How does a small protein grip a surface where exposed strands mix greasy side chains with backbone groups that need hydrogen bonds, and charged residues lie on either side? That is the problem this site on molybdopterin oxidoreductase, from a Clostridiales bacterium, sets for a 92-residue minibinder. All structures and outcomes here are computational predictions, and none is measured in an experiment.

Target sequence: MKLICIKCPRGCEITVEGESITGNACPRGLEYAKEEMICPMRTVTYLAKSSYGIVPVKTDRDVPKADISKVVDEISKLQLGKVQIGDVVIKNILGLDANVVVTGEPYQE

Starting binder: GKYRFYQLNVEKESGEEVEEVFKFLIDTSAEEIVDKIMEFVENIDLKNINMALYDPKKKSAKTLYFGRGEEVSSLEELKEKILKQIKSYWNQ

A model of the two together, with the target as the first chain:
Amino acid sequence: MKLICIKCPRGCEITVEGESITGNACPRGLEYAKEEMICPMRTVTYLAKSSYGIVPVKTDRDVPKADISKVVDEISKLQLGKVQIGDVVIKNILGLDANVVVTGEPYQE
Amino acid sequence: GKYRFYQLNVEKESGEEVEEVFKFLIDTSAEEIVDKIMEFVENIDLKNINMALYDPKKKSAKTLYFGRGEEVSSLEELKEKILKQIKSYWNQ
């Protein structure tokens, strides 16, 4: 498994093989890899309902894997009007420091 | 509605992200759907896939993830896992 460390401007590529963590240039990279192994983070992609059809959306930051079902539940409640790509349709979903944003044009059902 | 919509958000090993939304007639077989998905991903140096499967007869889409921490060892394994998840969703 390979990770890009986001804890410093260097952006080190970290390799995780079993319990082995390599490629970090600083202690922050090691801490980042350990957190990913303990609390996996995921982008959530979904299809929201709207007056103009179904709308592709995604989270603009990763959320904990354990919260995905709750995130999906909130998105599934939406009944959107007219939207444009890039629109934030839910700000700071569930307090997770992630927005839900439109990624494409509506598809007619 | 007459259509299922299957959204894929694919991250390549390069870090490039690609989104595709497939439109299938409601009577398209699960095997045919998976074959189309596999045609899309077979030439991608794949890091992970996020999917949302929308069936107009269901109240909500189903979301899937394959990648980091849940990696598959081959395209054949990926195909079988996606097929299983589609059939499971249809039987809910």

Target residues are always labelled as such; all others belong to the binder. Initially, Q7, A52 and A61 meet the target's T45–L47 strand, F5 and V21 lie against target Y107, and E17 pairs with target K58. Each trial edits the baseline, the best design so far, and only a superior variant replaces it.

What does the conservative set K23R/K62R/T63S do? It is far inferior by the score, and no reliable pose emerges. Of these strand residues, only T63 has a steady contact beforehand, with target V72. Serine removes a methyl group there, but its effect cannot be separated from those of the arginines.

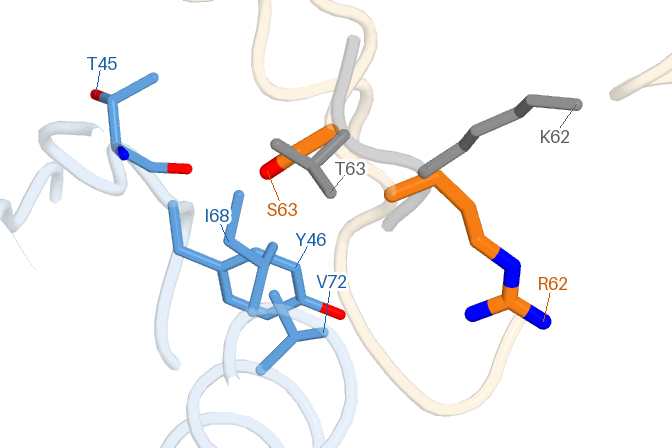
T63S and K62R laid onto the baseline pose, with old side chains gray, new ones orange, and target Y46, I68 and V72 blue. In every panel, a dashed line is a polar contact in that particular model; a bond that most other predictions lack is treated as absent in the text.

How does E19P/Y65L/E70D fare? By the score, it is greatly inferior, and its placement is uncertain. In the baseline, E19 hydrogen-bonds to target T103 and Y65 rests on target R42. Proline cannot make that bond and suits strands poorly, while leucine lacks the aromatic face, so either edit may contribute.

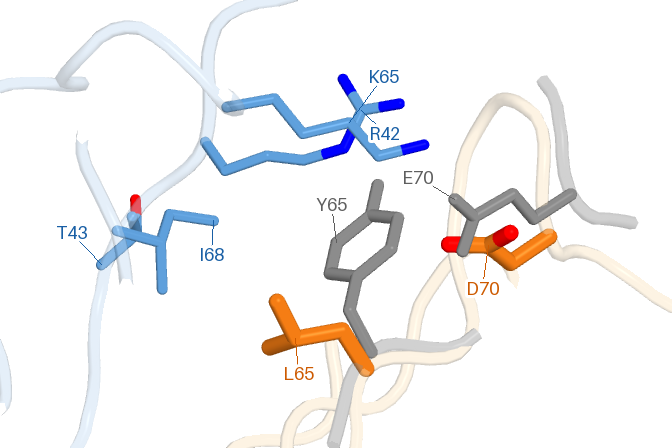
Y65L and E70D overlaid on the baseline pose near target R42, K65 and I68.

What follows from N50Y/K59Q/E71W? A far inferior design by the score, with no dependable pose. Beforehand, N50 sits against target T45, K59 bonds through its backbone to target K49, and E71 has no steady partner. Tyrosine might crowd the space that asparagine occupies.

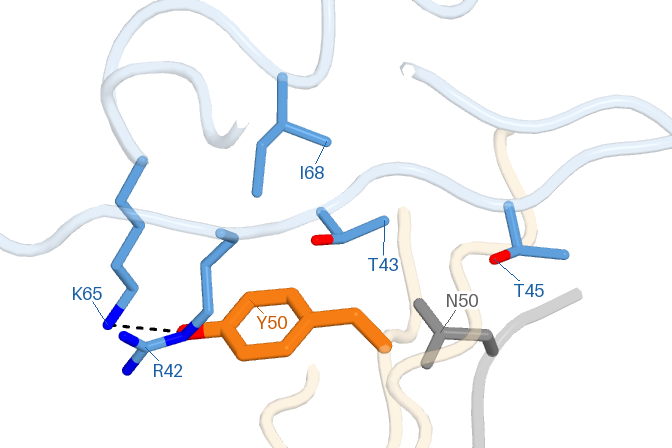
N50Y beside target R42, T43 and T45.

Where does K47Q/T63D/Y65Q stand? It is inferior by the score. The binder shifts: D63 keeps the contact with target V72, position 65 moves from target R42 to target I68, and N9 reaches target T45. Placing a carboxylate and an amide against hydrocarbon plausibly costs them water without supplying polar partners.

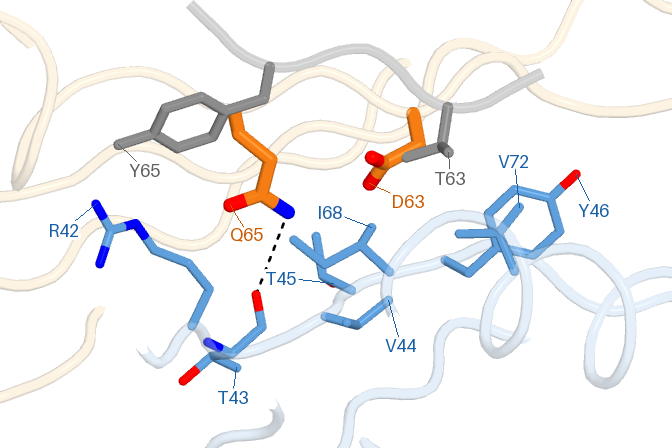
T63D and Y65Q with target R42, I68 and V72.

What about F5L/K62R? The pair is much inferior by the score and cannot be placed reliably. F5, on the first strand, touches target I54, Y107 and Q108, whereas K62 has no steady contact. The contacts do not reveal which edit matters.

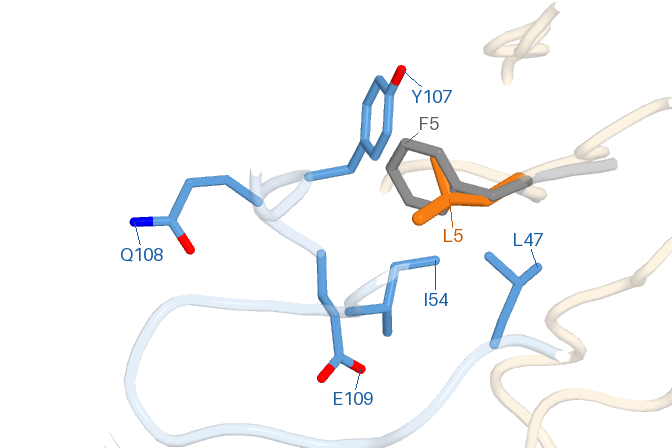
F5L laid onto the baseline pose among target I54, Y107 and Q108.

How does Q7N/N50S/M51I compare? It proves far inferior by the score, with an unresolved pose. The baseline's Q7 hydrogen-bonds to target T45 and the backbone of target Y46, while N50 touches that threonine and M51 grazes it. Reshaping three neighbors of one residue together may undo the fit.

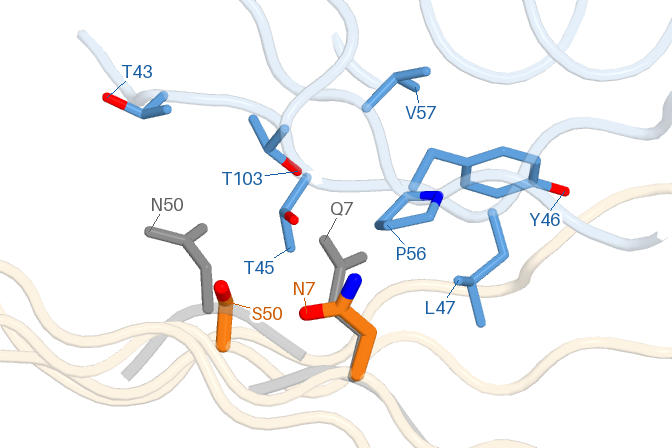
Q7N and N50S overlaid on the baseline pose by target T45, Y46 and L47.

What happens with Q7R/E19R/R68M? The result is inferior by the score, and no trustworthy pose is found. Q7 and E19 donate or accept hydrogen bonds in the baseline, and R68 lies against target E36. Two new arginines near target K58 could bring both crowding and repulsion.

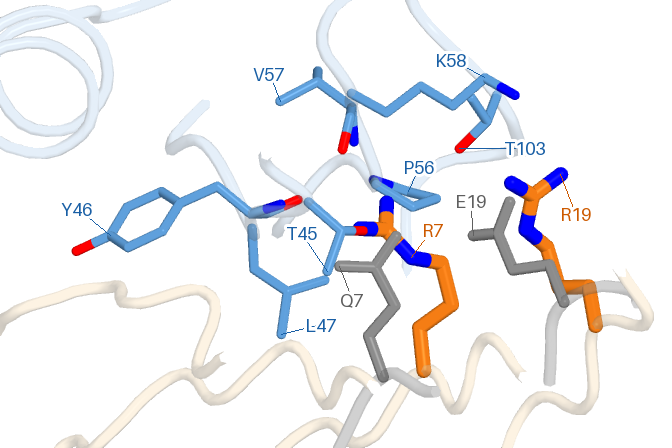
Q7R and E19R laid onto the baseline pose near target T45, K58 and T103.

And A52S/K59E/Y65V? This variant is far inferior by the score, its position unclear. A52, on the third strand, nestles against target T45, Y46 and L47, where a hydroxyl might go unsatisfied. Valine also offers target R42 much less surface than Y65 does.

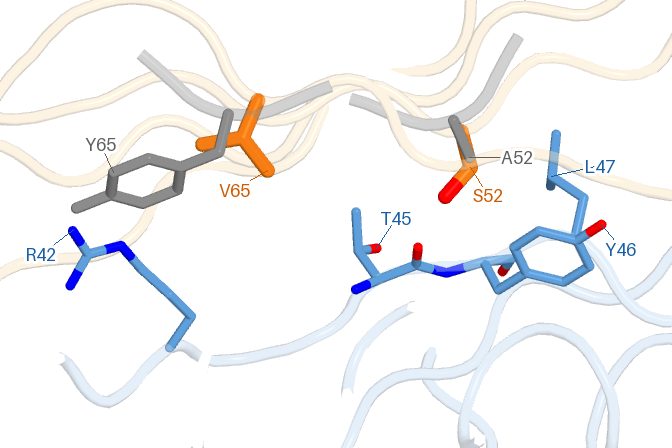
Y65V and A52S overlaid on the baseline pose with target R42, Y46 and L47.

What comes of Q7N/T63S/G67R? It is superior by the score and becomes the baseline. In a shifted pose, the shorter N7 keeps the bond to the backbone of target Y46 but gives up the one to target T45. S63 trades target V72 for target Y46, and V21 gains target P56. R67 lies against target R42 despite their like charges, where glycine had no steady contact. Q7N and T63S each appeared in a losing set, so their company seems to matter.

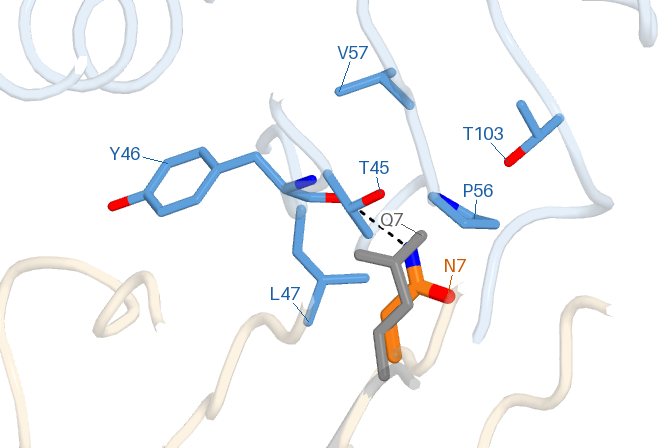
Q7N beside target T45, Y46, L47 and P56.

How does this baseline respond to L53E/K62R? The variant is greatly inferior by the score and lacks a credible pose. L53 has no steady target contact, and K62 only brushes target Y46. Because strand side chains alternate and both its neighbors face the target, L53 probably points into the binder's core, a poor place for charge.

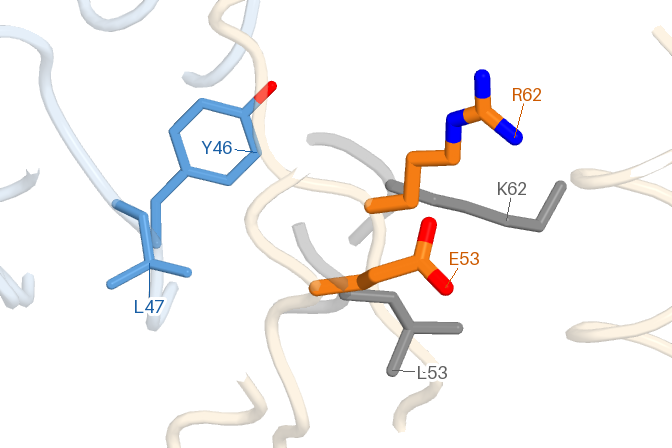
K62R and L53E laid onto the baseline pose near target Y46 and L47.

What does K23R/L53E/K62R give? Another far inferior design by the score, again without a settled pose. K23 has no steady target partner, and exchanging it for arginine does not rescue the other two edits.

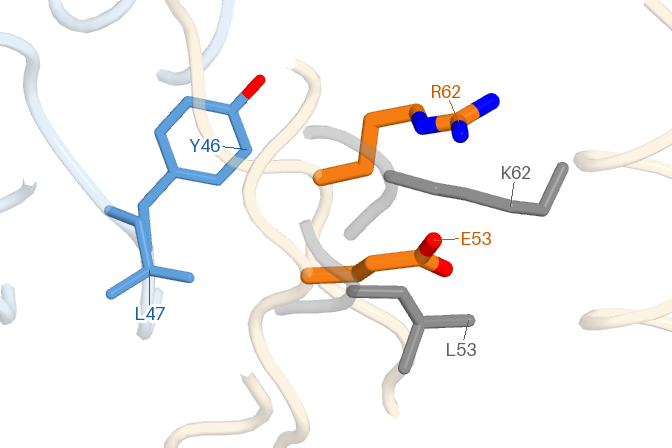
K62R and L53E from this variant, overlaid on the baseline pose by target Y46 and L47.

What if the edits are F5L/L53E? By the score, the outcome is far inferior, with placement undetermined. F5 touches target Y107 and Q108 in this baseline. L53E is common to three large losses, which fits damage to the fold, though it is never tested alone.

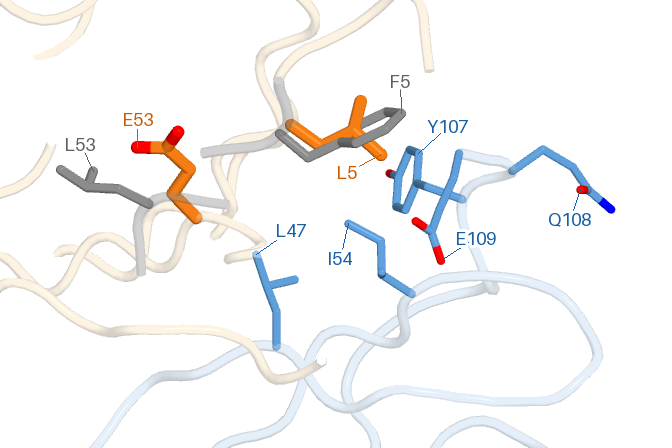
F5L and L53E laid onto the baseline pose with target L47, I54 and Y107.

How does E19Y/V21T/Y54N turn out? It is much inferior by the score. Y19 touches target T103 without the former hydrogen bond, and T21 bonds to target Y107 but leaves target P56. N54 meets only target L47, abandoning target I54 and E109. N7 also loses its hold on the target strand, so the damage appears to spread beyond the edited sites.

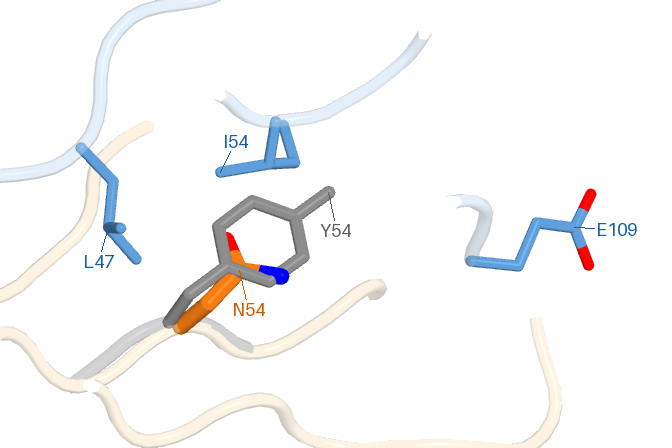
Y54N with target L47, I54 and E109.

What is the effect of N7Q/R67E? The design is far inferior by the score. Q7 retains the bond to the backbone of target Y46, and E67 turns a like-charge contact into a salt bridge with target R42. However, E70 loses its own bridge to that arginine, and E19 and V21 lose packing. The new pair may merely displace an old one, although the contacts hardly explain so large a drop.

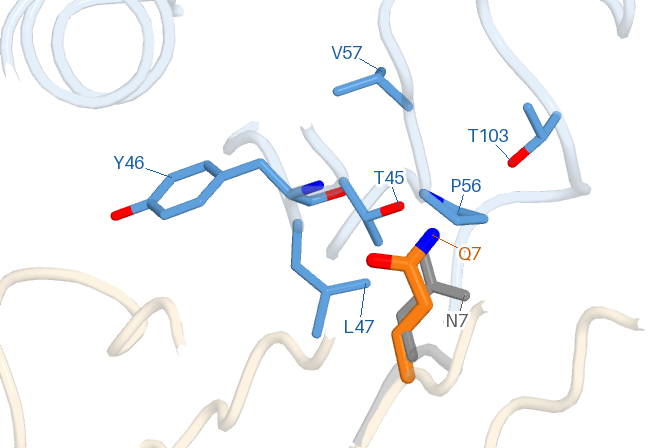
N7Q near target T45, Y46, L47 and P56.

Where does E17Y/M51S/E71Y land? It is far inferior by the score, and its pose is in doubt. The tyrosines remove the charges behind salt bridges from E17 to target K58 and from E71 to target R42 and K65. That is a plausible cost, though M51S may contribute too.

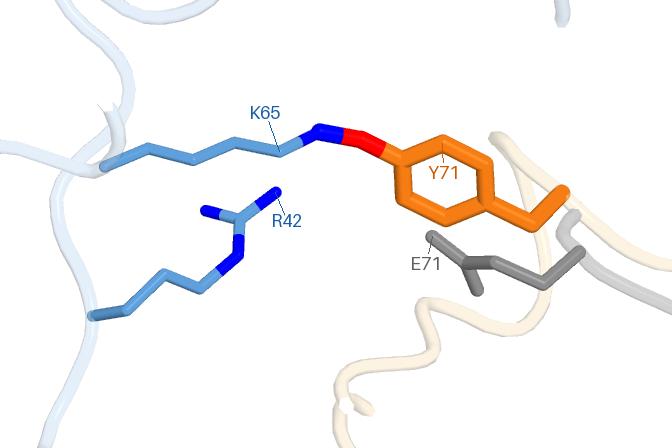
E71Y beside target R42 and K65.

What about N7L/E17D/E71S? By the score, this set is inferior. L7 still fits against target T45 and L47 but cannot hydrogen-bond to the strand through its side chain. The shorter D17 scarcely reaches target K58, and S71 loses both salt bridges. Packing apparently does not compensate for these polar losses.

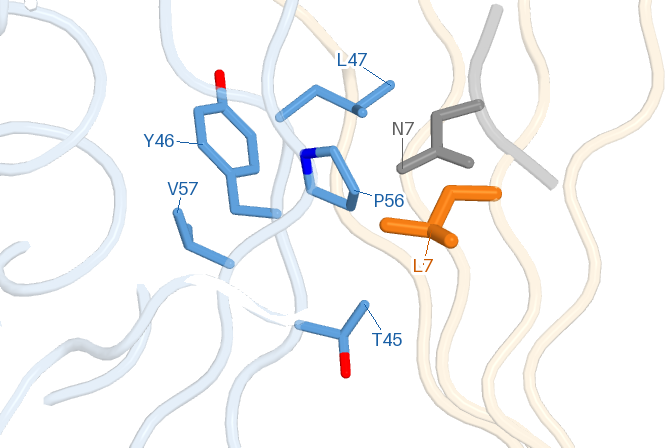
N7L among target T45, Y46, L47 and P56.

How does F5W/A61L do? It comes out greatly inferior by the score, with no reliable placement. Both edits add bulk, one where F5 meets target Y107 and the other where the loop residue A61 sits on target Y46. Poor shape matching is possible at either site.

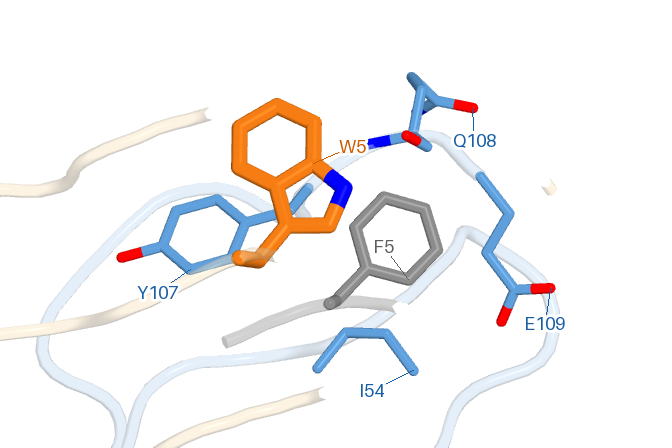
F5W with target I54, Y107, Q108 and E109.

What results from A61R/E70R? This pair is superior by the score and is carried forward. The pose shifts, and R61 extends from target Y46 to target L47, K49 and S76, bonding to the leucine's backbone. Position 70 gives up bridges to target R42 and K65 for one to target E36, and adds packing against target M1 and L3. These gains seem to outweigh nearby like charges and the loss of N7's bond to target Y46, which is replaced by one to target Y107.

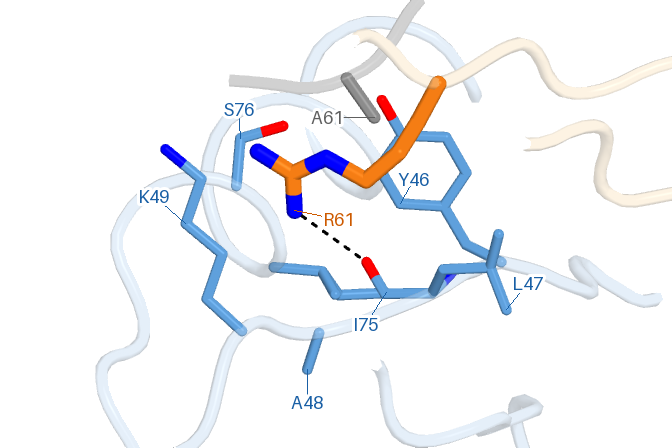
A61R beside target Y46, L47, K49 and S76.

How does F5L/L46I/R61A compare? It is superior by the score and becomes the baseline. Where F5 touched only target Y107, L5 also reaches target I54 and E109, and K2 and Y3 engage that glutamate too. A61 surrenders the arginine's reach but restores its backbone bond to target Y46. Position 46 of the binder has no steady contact before or after. A closer fit along the first strand may explain the gain, but no edit is isolated, and F5L lost in other company.

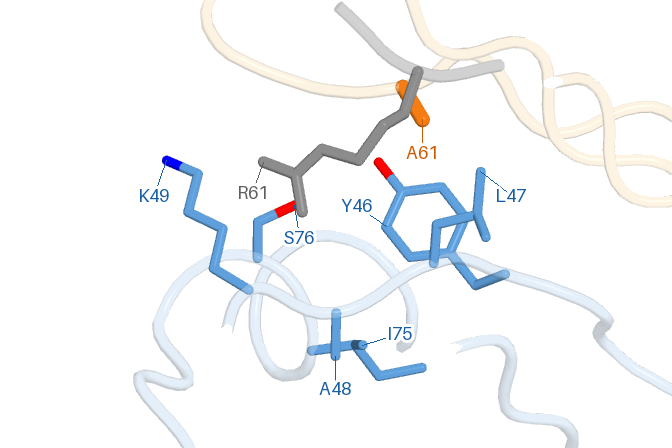
R61A beside target Y46, L47, K49 and S76.

This design is the best overall, far superior to the start by the score, and its predicted interface is confident. It carries F5L/Q7N/L46I/T63S/G67R/E70R.

Final binder: GKYRLYNLNVEKESGEEVEEVFKFLIDTSAEEIVDKIMEFVENIDIKNINMALYDPKKKSAKSLYFRRGREVSSLEELKEKILKQIKSYWNQ

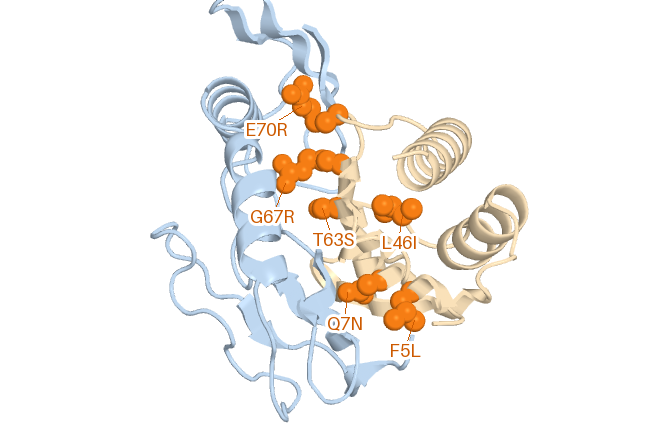
The whole final complex, with the target pale blue, the binder pale orange, and side chains that differ from the start as orange spheres.

At the center, the predictions favor a compact fit to the target's T45–L47 strand: an amide at position 7 that can bond to its backbone, and small residues at 52, 61 and 63, although arginine is also accommodated at 61. Beside these, they favor L5, V21 and Y54 covering the hydrophobic surface of target I54, P56 and Y107, with hydrogen bonds from Y54 to target E109 and from E19 to target T103.

Around the rim, the favored charges are mixed. Glutamates at 17 and 71 face target K58, R42 and K65, while arginines at 67 and 70 reach target E36. The predictions disfavor sets that strip those glutamates, shrink Y54 or Y65, or put charge at the probably buried position 53. Every set containing K62R also loses, for reasons the contacts leave open. Since the edits always come in groups, these preferences describe combinations, and a new salt bridge alone is no guarantee of stronger predicted binding.